A binder for the BLUF domain-containing protein from Leisingera faces a mixed chemical problem. The site combines nonpolar side chains on helices and strands with polar side chains and loop backbone, so a partner has to cover greasy surface without leaving buried polar groups unpaired.

Target sequence: MHRLVITAKLAAGTTHQQIARFISQNRQPMQKGGATGMMIRSGGTVHIILEGPEAVMQATADAAASSGIFTSAKAAQTMPIRCRVFDGICLAYAKPEQLGAGMSRDVAMLTGLDVPPQALAA

Starting design, a 77-residue minibinder: GVVEEVRRRLERAREDPEEMDFGVFPSIQDEFGERIQRLPDEDLERLIDVVREFAGSPSVKLLLRYLRELREEIRAR

The predicted pose of the binder on its target:
Amino acid sequence: MHRLVITAKLAAGTTHQQIARFISQNRQPMQKGGATGMMIRSGGTVHIILEGPEAVMQATADAAASSGIFTSAKAAQTMPIRCRVFDGICLAYAKPEQLGAGMSRDVAMLTGLDVPPQALAA
Amino acid sequence: GVVEEVRRRLERAREDPEEMDFGVFPSIQDEFGERIQRLPDEDLERLIDVVREFAGSPSVKLLLRYLRELREEIRAR
Repeated sequence: MHRLVITAKLAAGTTHQQIARFISQNRQPMQKGGATGMMIRSGGTVHIILEGPEAVMQATADAAASSGIFTSAKAAQTMPIRCRVFDGICLAYAKPEQLGAGMSRDVAMLTGLDVPPQALAA
Repeated sequence: GVVEEVRRRLERAREDPEEMDFGVFPSIQDEFGERIQRLPDEDLERLIDVVREFAGSPSVKLLLRYLRELREEIRAR
């Protein structure tokens, strides 16, 4: 089982509906292939964190590159993993500051995002 | 209170597949996140039970995981 992190920039004028449609179109292939993951949006930058078989994750990365909603997409080298961070979750969507402390730490480690401590939210 | 307000938001989202599938987690966190973090244990348990009734979408599953994580953090204080 592997993880793939895609970092991409949203194309100018990309709408909320276009992002939702991309997610919806990729959910069924990911579910059938046994992939899990999340899209994290920080401003105009998106991180797509995928967990599962390499072929399924590569297909999702190819779909992102050809979707027209991103101006660039760079996939990190896949890494073998023992445990999923997003088990049971097939491509949810969030901003980094909306996550709980545990998942925020995982996301920060995987993406390099500077996620504010949860204590500041209280 | 917050539990009843979130229930109403989730009931409205049932009529909007895009919101239920995609938008529920980010919108609830934007509107209610700080108030959810201040809930007493009893109300947090009620909220978890409410959210579980709407399970099925990735956005709702993420919300449920967030609430369960919060519960564990509060109990560890």

All structures and binding outcomes here were computed, and nothing was measured. Every mutation is in the binder, and each round was compared with the current lead, initially the starting design.

## Round 1: Positions 22 and 37

Phe22→Leu was paired with Gln37→Trp. Phe22, in binder helix 2, lay against target His16, Ile19, Ala20, Ile23 and Tyr93, while Gln37 only grazed target Gln118 and Ala121. Predicted binding was much weaker, and the complex could not be modelled reliably. Leucine may have underfilled the ring's space, but the tryptophan could also have contributed.

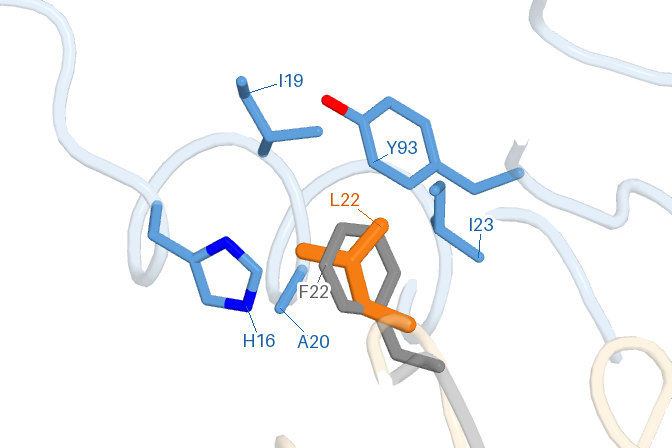
Phe22→Leu beside target His16, Ile19, Ala20, Ile23 and Tyr93, with the old side chain gray, the new one orange and target residues blue. Throughout, dashed lines are the polar contacts of just the one model drawn; the text follows the consensus of the predictions, so the two can differ.

## Round 2: Position 25

Phe25→Leu changed a helix 2 ring that rested on target Ala94, Gln98 and Leu99. The variant was a much poorer predicted binder, with no dependable placement on the target. Leucine is also hydrophobic, so the ring's size or flat face probably mattered.

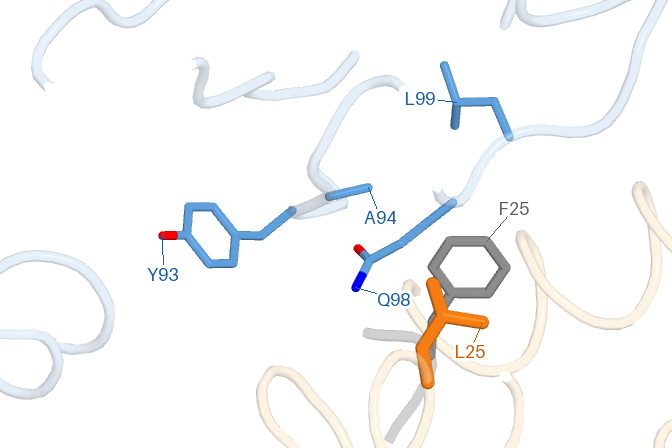
Phe25→Leu with target Tyr93, Ala94, Gln98 and Leu99.

## Round 3: Positions 22 and 58

Phe22→Tyr added a hydroxyl to the ring beside target Ile19 and Tyr93. Pro58→Trp enlarged a helix 4 residue touching target Arg27, Cys90 and Ala92. Predicted binding weakened. Tyr22 hydrogen-bonded to target His16 and kept the other contacts, while Trp58 reached target Arg27, Gln31 and residues 88 to 90. The added contacts do not explain the decline, and either mutation could have caused it.

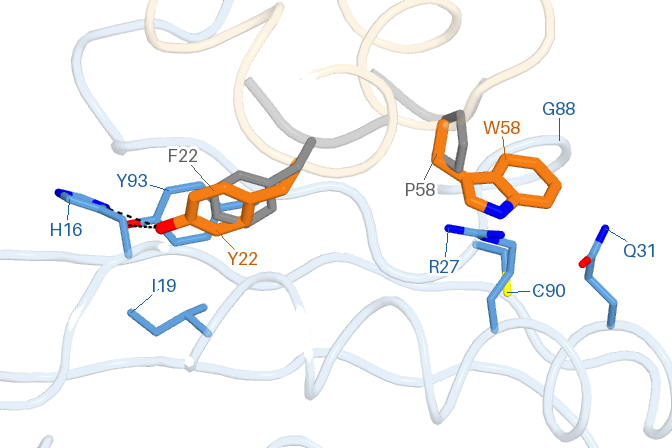
Phe22→Tyr and Pro58→Trp with target His16, Ile19, Arg27, Gln31, Gly88, Cys90 and Tyr93.

## Round 4: Positions 25 and 26

Phe25→Thr removed the ring covering target Ala94, Gln98 and Leu99, and Pro26→Thr replaced a neighbor with a backbone hydrogen bond to target Gln98. This pair made a far poorer predicted binder, whose position was uncertain. Given round 2, losing the ring may have been enough, although Thr26 was not tested separately.

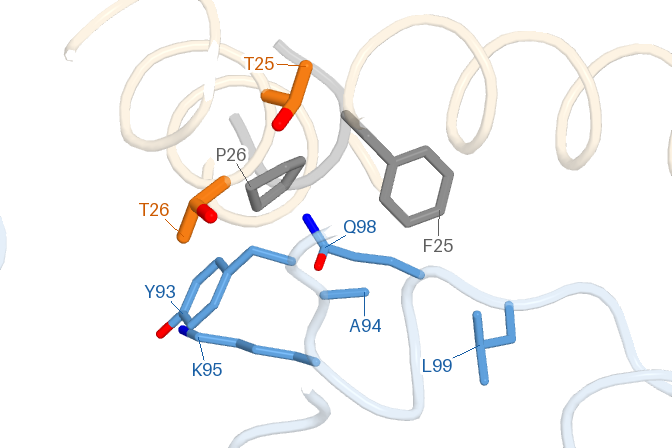
Phe25→Thr and Pro26→Thr near target Tyr93, Ala94, Lys95, Gln98 and Leu99.

## Round 5: Position 65

Arg65, in helix 4, hydrogen-bonded to the backbone of target Val85 and leaned on target Met103. With Arg65→Leu, predicted binding fell sharply and no trustworthy arrangement emerged. Arginine offers both a nonpolar stem and a tip that donates hydrogen bonds. Leucine has no such tip, which likely cost the link to the target loop.

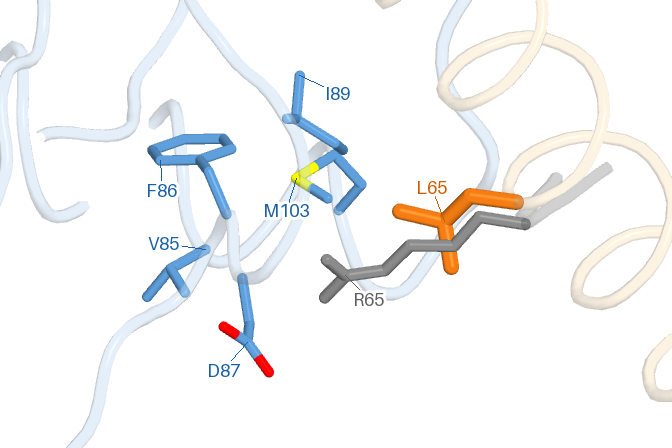
Arg65→Leu with target Val85, Phe86, Asp87, Ile89 and Met103.

## Round 6: Positions 24 and 56

Val24→Ile in helix 2 came with Gly56→Arg in a loop, neither at a position that consistently touched the target. The result was a better predicted binder and became the current lead. The new residues made no lasting target contact either, and binder Asp21 lost its salt bridge to target Arg27. Contacts do not account for the gain. One or both mutations may have steadied the binder's own fold.

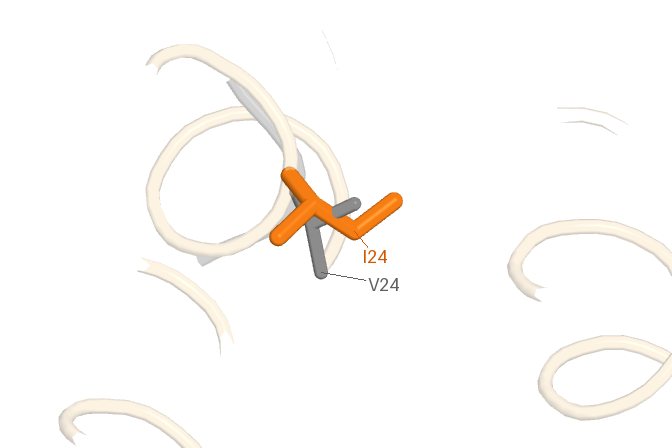
Val24→Ile, with no target residue close enough to draw.

## Round 7: Positions 22 and 69

Phe22→Leu, at the ring facing target Ile19 and Ile23, was combined with Glu69→Asp. In the current lead, Glu69 of helix 4 hydrogen-bonded to the backbone of target Met103. Predicted binding was far weaker. Leu22 lost both isoleucines and the shorter Asp69 lost steady contact, although the Asp21 salt bridge returned. Reduced reach at either position could explain the result.

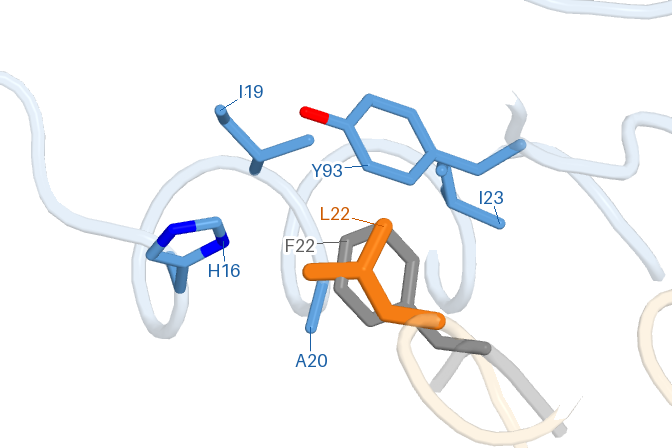
Phe22→Leu among target His16, Ile19, Ala20, Ile23 and Tyr93.

## Round 8: Position 51

Val51→Ala trimmed a helix 3 residue with no regular target contact. Predicted binding was stronger, and this design took over as the current lead, retaining Ile24 and Arg56. Ala51 also stayed off the target, but binder Glu69 now touched target Gly102, and binder Pro58 left target Cys90 and Ala92. Alanine favors helices, and its smaller size may have let the binder's helices settle differently.

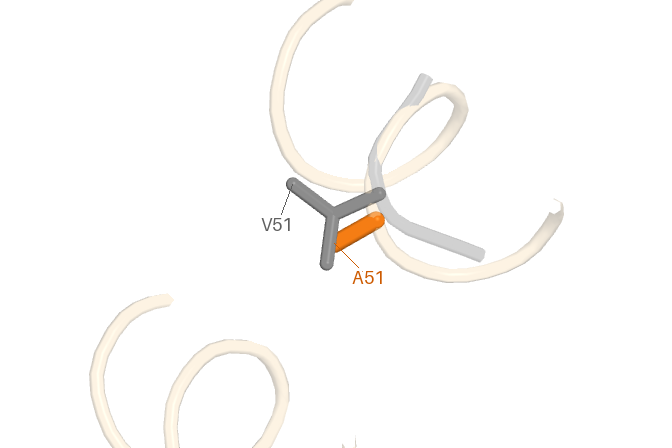
Val51→Ala, with no target residue within drawing range.

## Round 9: Positions 61 and 65

Lys61→Ser and Arg65→Thr shortened two helix 4 side chains. Lys61 had lain along target Gly88 and Ile89, and Arg65 had reached target Val85 and Met103. The variant was a poorer predicted binder. Neither replacement held contact, and the binder shifted, gaining hydrogen bonds to target Gln17 and Ser24 while Phe22 lost target Ile19. The short side chains presumably could not span the gap to the loop.

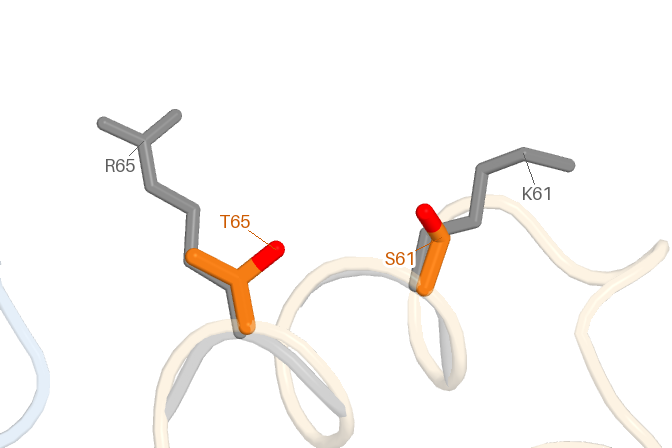
Arg65→Thr and Lys61→Ser, with the old binder laid onto the new pose and no target residue near enough to draw.

## Round 10: Position 22

Phe22→Trp enlarged the ring that, in the current lead, met target Ile19, Ala20, Ile23 and Tyr93. Predicted binding dropped steeply. Trp22 traded target Ile19 for His16, and binder Leu62 lost target Leu99, despite new polar contacts from binder Asp21. The larger ring probably fitted this surface less well and disturbed packing farther away.

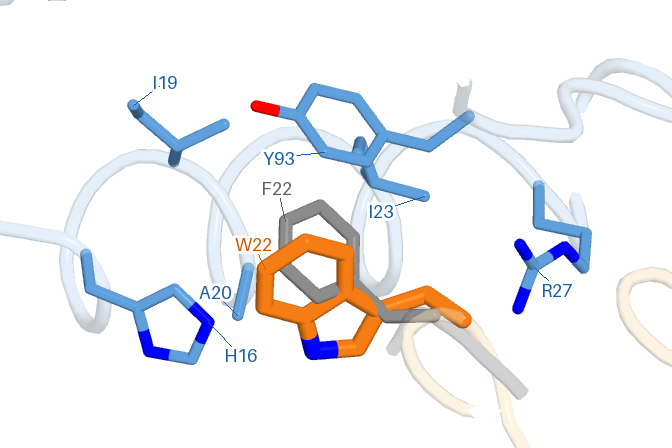
Phe22→Trp with target His16, Ile19, Ala20, Ile23, Arg27 and Tyr93.

## Round 11: Positions 26 and 29

Pro26→Gln and Gln29→Met altered two helix 2 residues hydrogen-bonded to target Gln98, with Pro26 also touching target Tyr93. The design was a much poorer predicted binder and had no reliable docked structure. Methionine cannot reproduce glutamine's bond to the target backbone, and Gln26 put a polar group where a nonpolar ring had been. Either could have mattered.

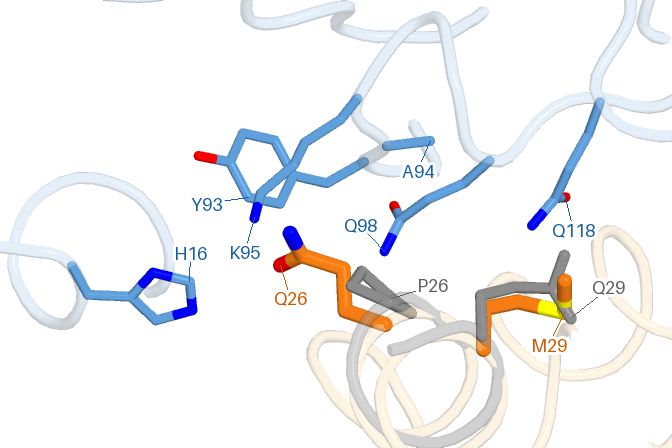
Pro26→Gln and Gln29→Met near target Tyr93, Ala94, Lys95 and Gln98.

## Round 12: Positions 61 and 73

Lys61→Thr replaced the chain lying on target Gly88 and Ile89, while Glu73→Val changed a helix 4 residue that merely brushed target Ala101 and Ala122. Predicted binding was much weaker. Thr61 made no sustained contact, and Val73 only skimmed target Ala119. Lost reach at 61 is plausible, but two β-branched residues could also have destabilized the helix.

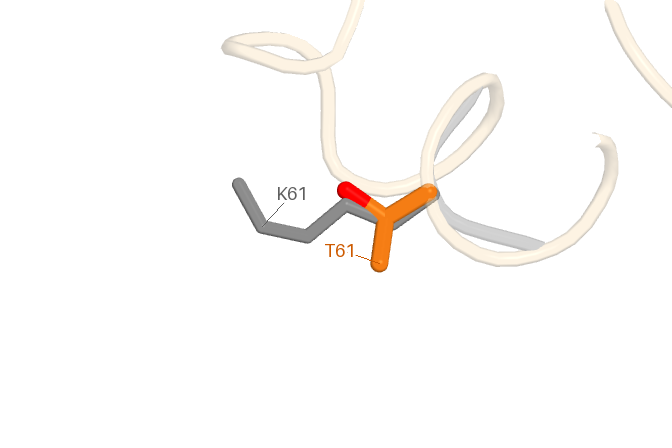
Lys61→Thr, with the old binder superposed on the new pose and no target residue close enough to show.

## Round 13: Position 26

Pro26→Val exchanged the residue touching target Tyr93 and bonded through its backbone to target Gln98. Predicted binding was essentially unchanged, so the current lead stayed. Val26 kept both interactions and added packing with target Ala94 and Gln98, while binder Asp30 formed a salt bridge with target Lys95. A compact nonpolar side chain seemed sufficient here.

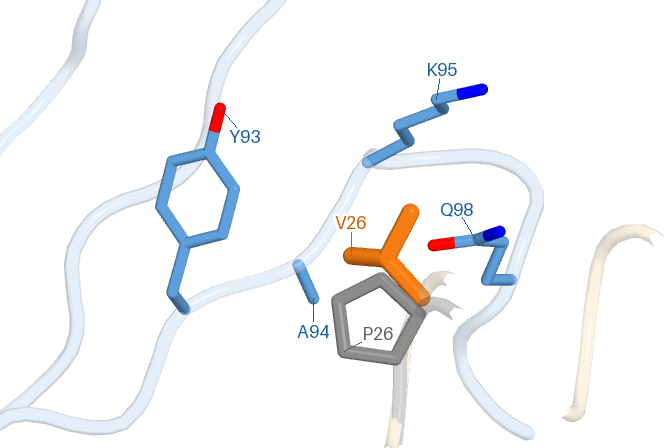
Pro26→Val with target Tyr93, Ala94, Lys95 and Gln98.

## Round 14: Position 18

Glu18→Ile removed a charge from a helix 2 residue resting on target Ala20. The variant was a comparable predicted binder and was not carried forward. Ile18 made only glancing contact with that alanine, suggesting that this position contributed little.

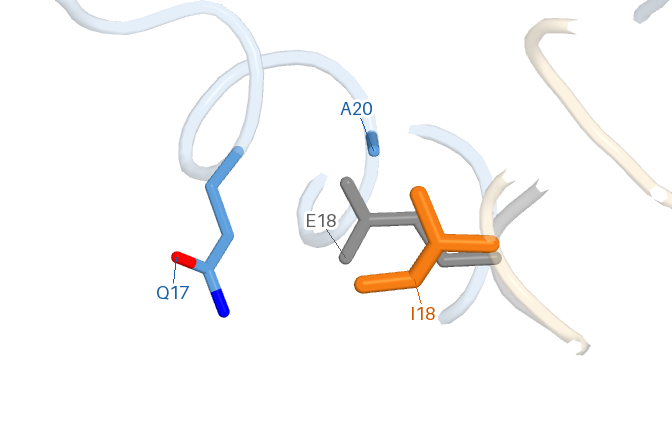
Glu18→Ile beside target Gln17 and Ala20.

## Round 15: Position 22

Phe22→Leu was now made alone, replacing the ring against target Ile19, Ala20, Ile23 and Tyr93. It gave a far poorer predicted binder. Leu22 touched target His16 but lost Ile19, and the restored salt bridge from binder Asp21 did not compensate. This isolated a cost for leucine, probably from incomplete filling, that may also have operated in rounds 1 and 7.

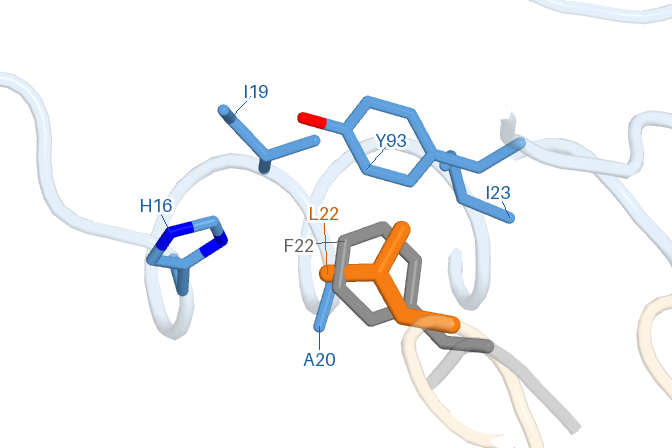
Phe22→Leu with target His16, Ile19, Ala20, Ile23 and Tyr93.

## Round 16: Positions 18 and 22

Glu18→Leu, next to target Ala20, accompanied Phe22→Glu, on the patch around target Ile19 and Tyr93. Predicted binding weakened greatly. Leu18 kept its contact, whereas Glu22 left Ile19 and Tyr93 and formed a salt bridge with target Arg27. Binder Leu62 also lost target Leu99. Since position 18 had tolerated isoleucine, uncovering the nonpolar patch was the likelier cause.

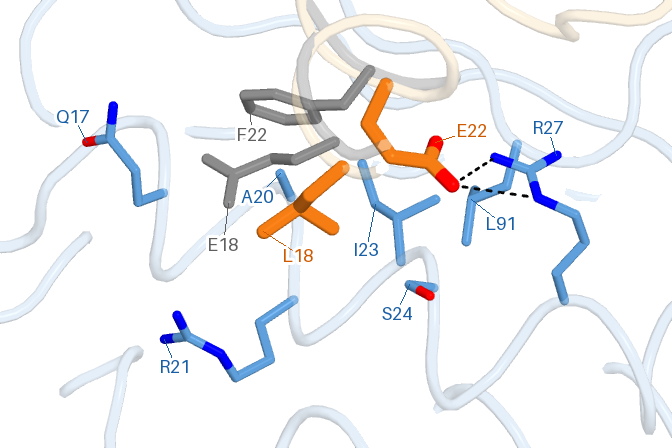
Phe22→Glu and Glu18→Leu near target Gln17, Ala20, Ile23, Ser24 and Arg27.

## Round 17: Position 61

Lys61→Arg kept a long, positive side chain where lysine had touched target Gly88 and Ile89. Predicted binding held about level, and the current lead was retained. Arg61 hydrogen-bonded to the backbone of target Gly88 in place of the earlier packing. Either long residue could apparently reach this loop, unlike serine or threonine.

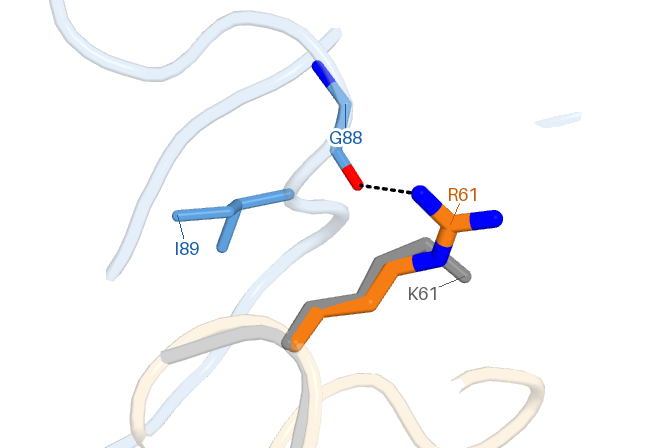
Lys61→Arg with target Gly88 and Ile89.

## Round 18: Position 26

Pro26→Asn placed an amide where proline had met target Tyr93 and Gln98. The outcome was a much poorer predicted binder. Asn26 hydrogen-bonded to target Gln98 and the backbone of target Tyr93, but binder Leu62 lost target Leu99. Considering that valine was tolerated, the new bonds may not have repaid the cost of stripping water from a polar side chain.

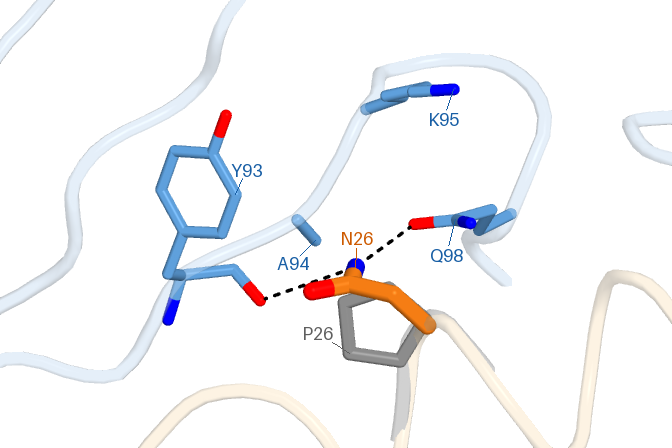
Pro26→Asn with target Tyr93, Ala94, Lys95 and Gln98.

## The final design

The best design came from round 8 and carried Val24→Ile, Gly56→Arg and Val51→Ala. It was a far better predicted binder than the start, with a confidently modelled interface, although none of these residues steadily touched the target.

Final sequence: GVVEEVRRRLERAREDPEEMDFGIFPSIQDEFGERIQRLPDEDLERLIDVAREFARSPSVKLLLRYLRELREEIRAR

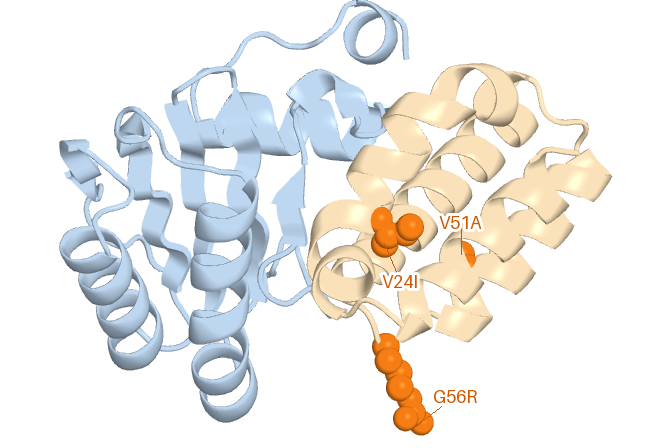
The whole final complex, with the target pale blue, the binder pale orange and side chains that differ from the start as orange spheres.

## What this target wants

On binder helix 2, the predictions favor phenylalanine at 22, against target Ile19, Ala20, Ile23 and Tyr93, and at 25, against target Ala94 and Gln98. Position 26 suits a compact nonpolar residue, proline or valine. Binder Gln29 and Asp30 supplied hydrogen bonds to target Gln98, though neither was tested alone.

On helix 4, the predictions favor long side chains that reach the target's loops: arginine at 65 and probably lysine or arginine at 61. Binder Glu69 bonded to the backbone of target Gly102 and Met103, and binder Leu62 and Tyr66, never mutated, covered the surface around target Leu99.

The models argue against resizing Phe22, shrinking Phe25, putting asparagine at 26 or shortening the residues that reach the loops. Extra hydrogen bonds and salt bridges did not make up for lost nonpolar fit. They favor preserving this interface while exploring the positions behind it, where the predicted gains arose.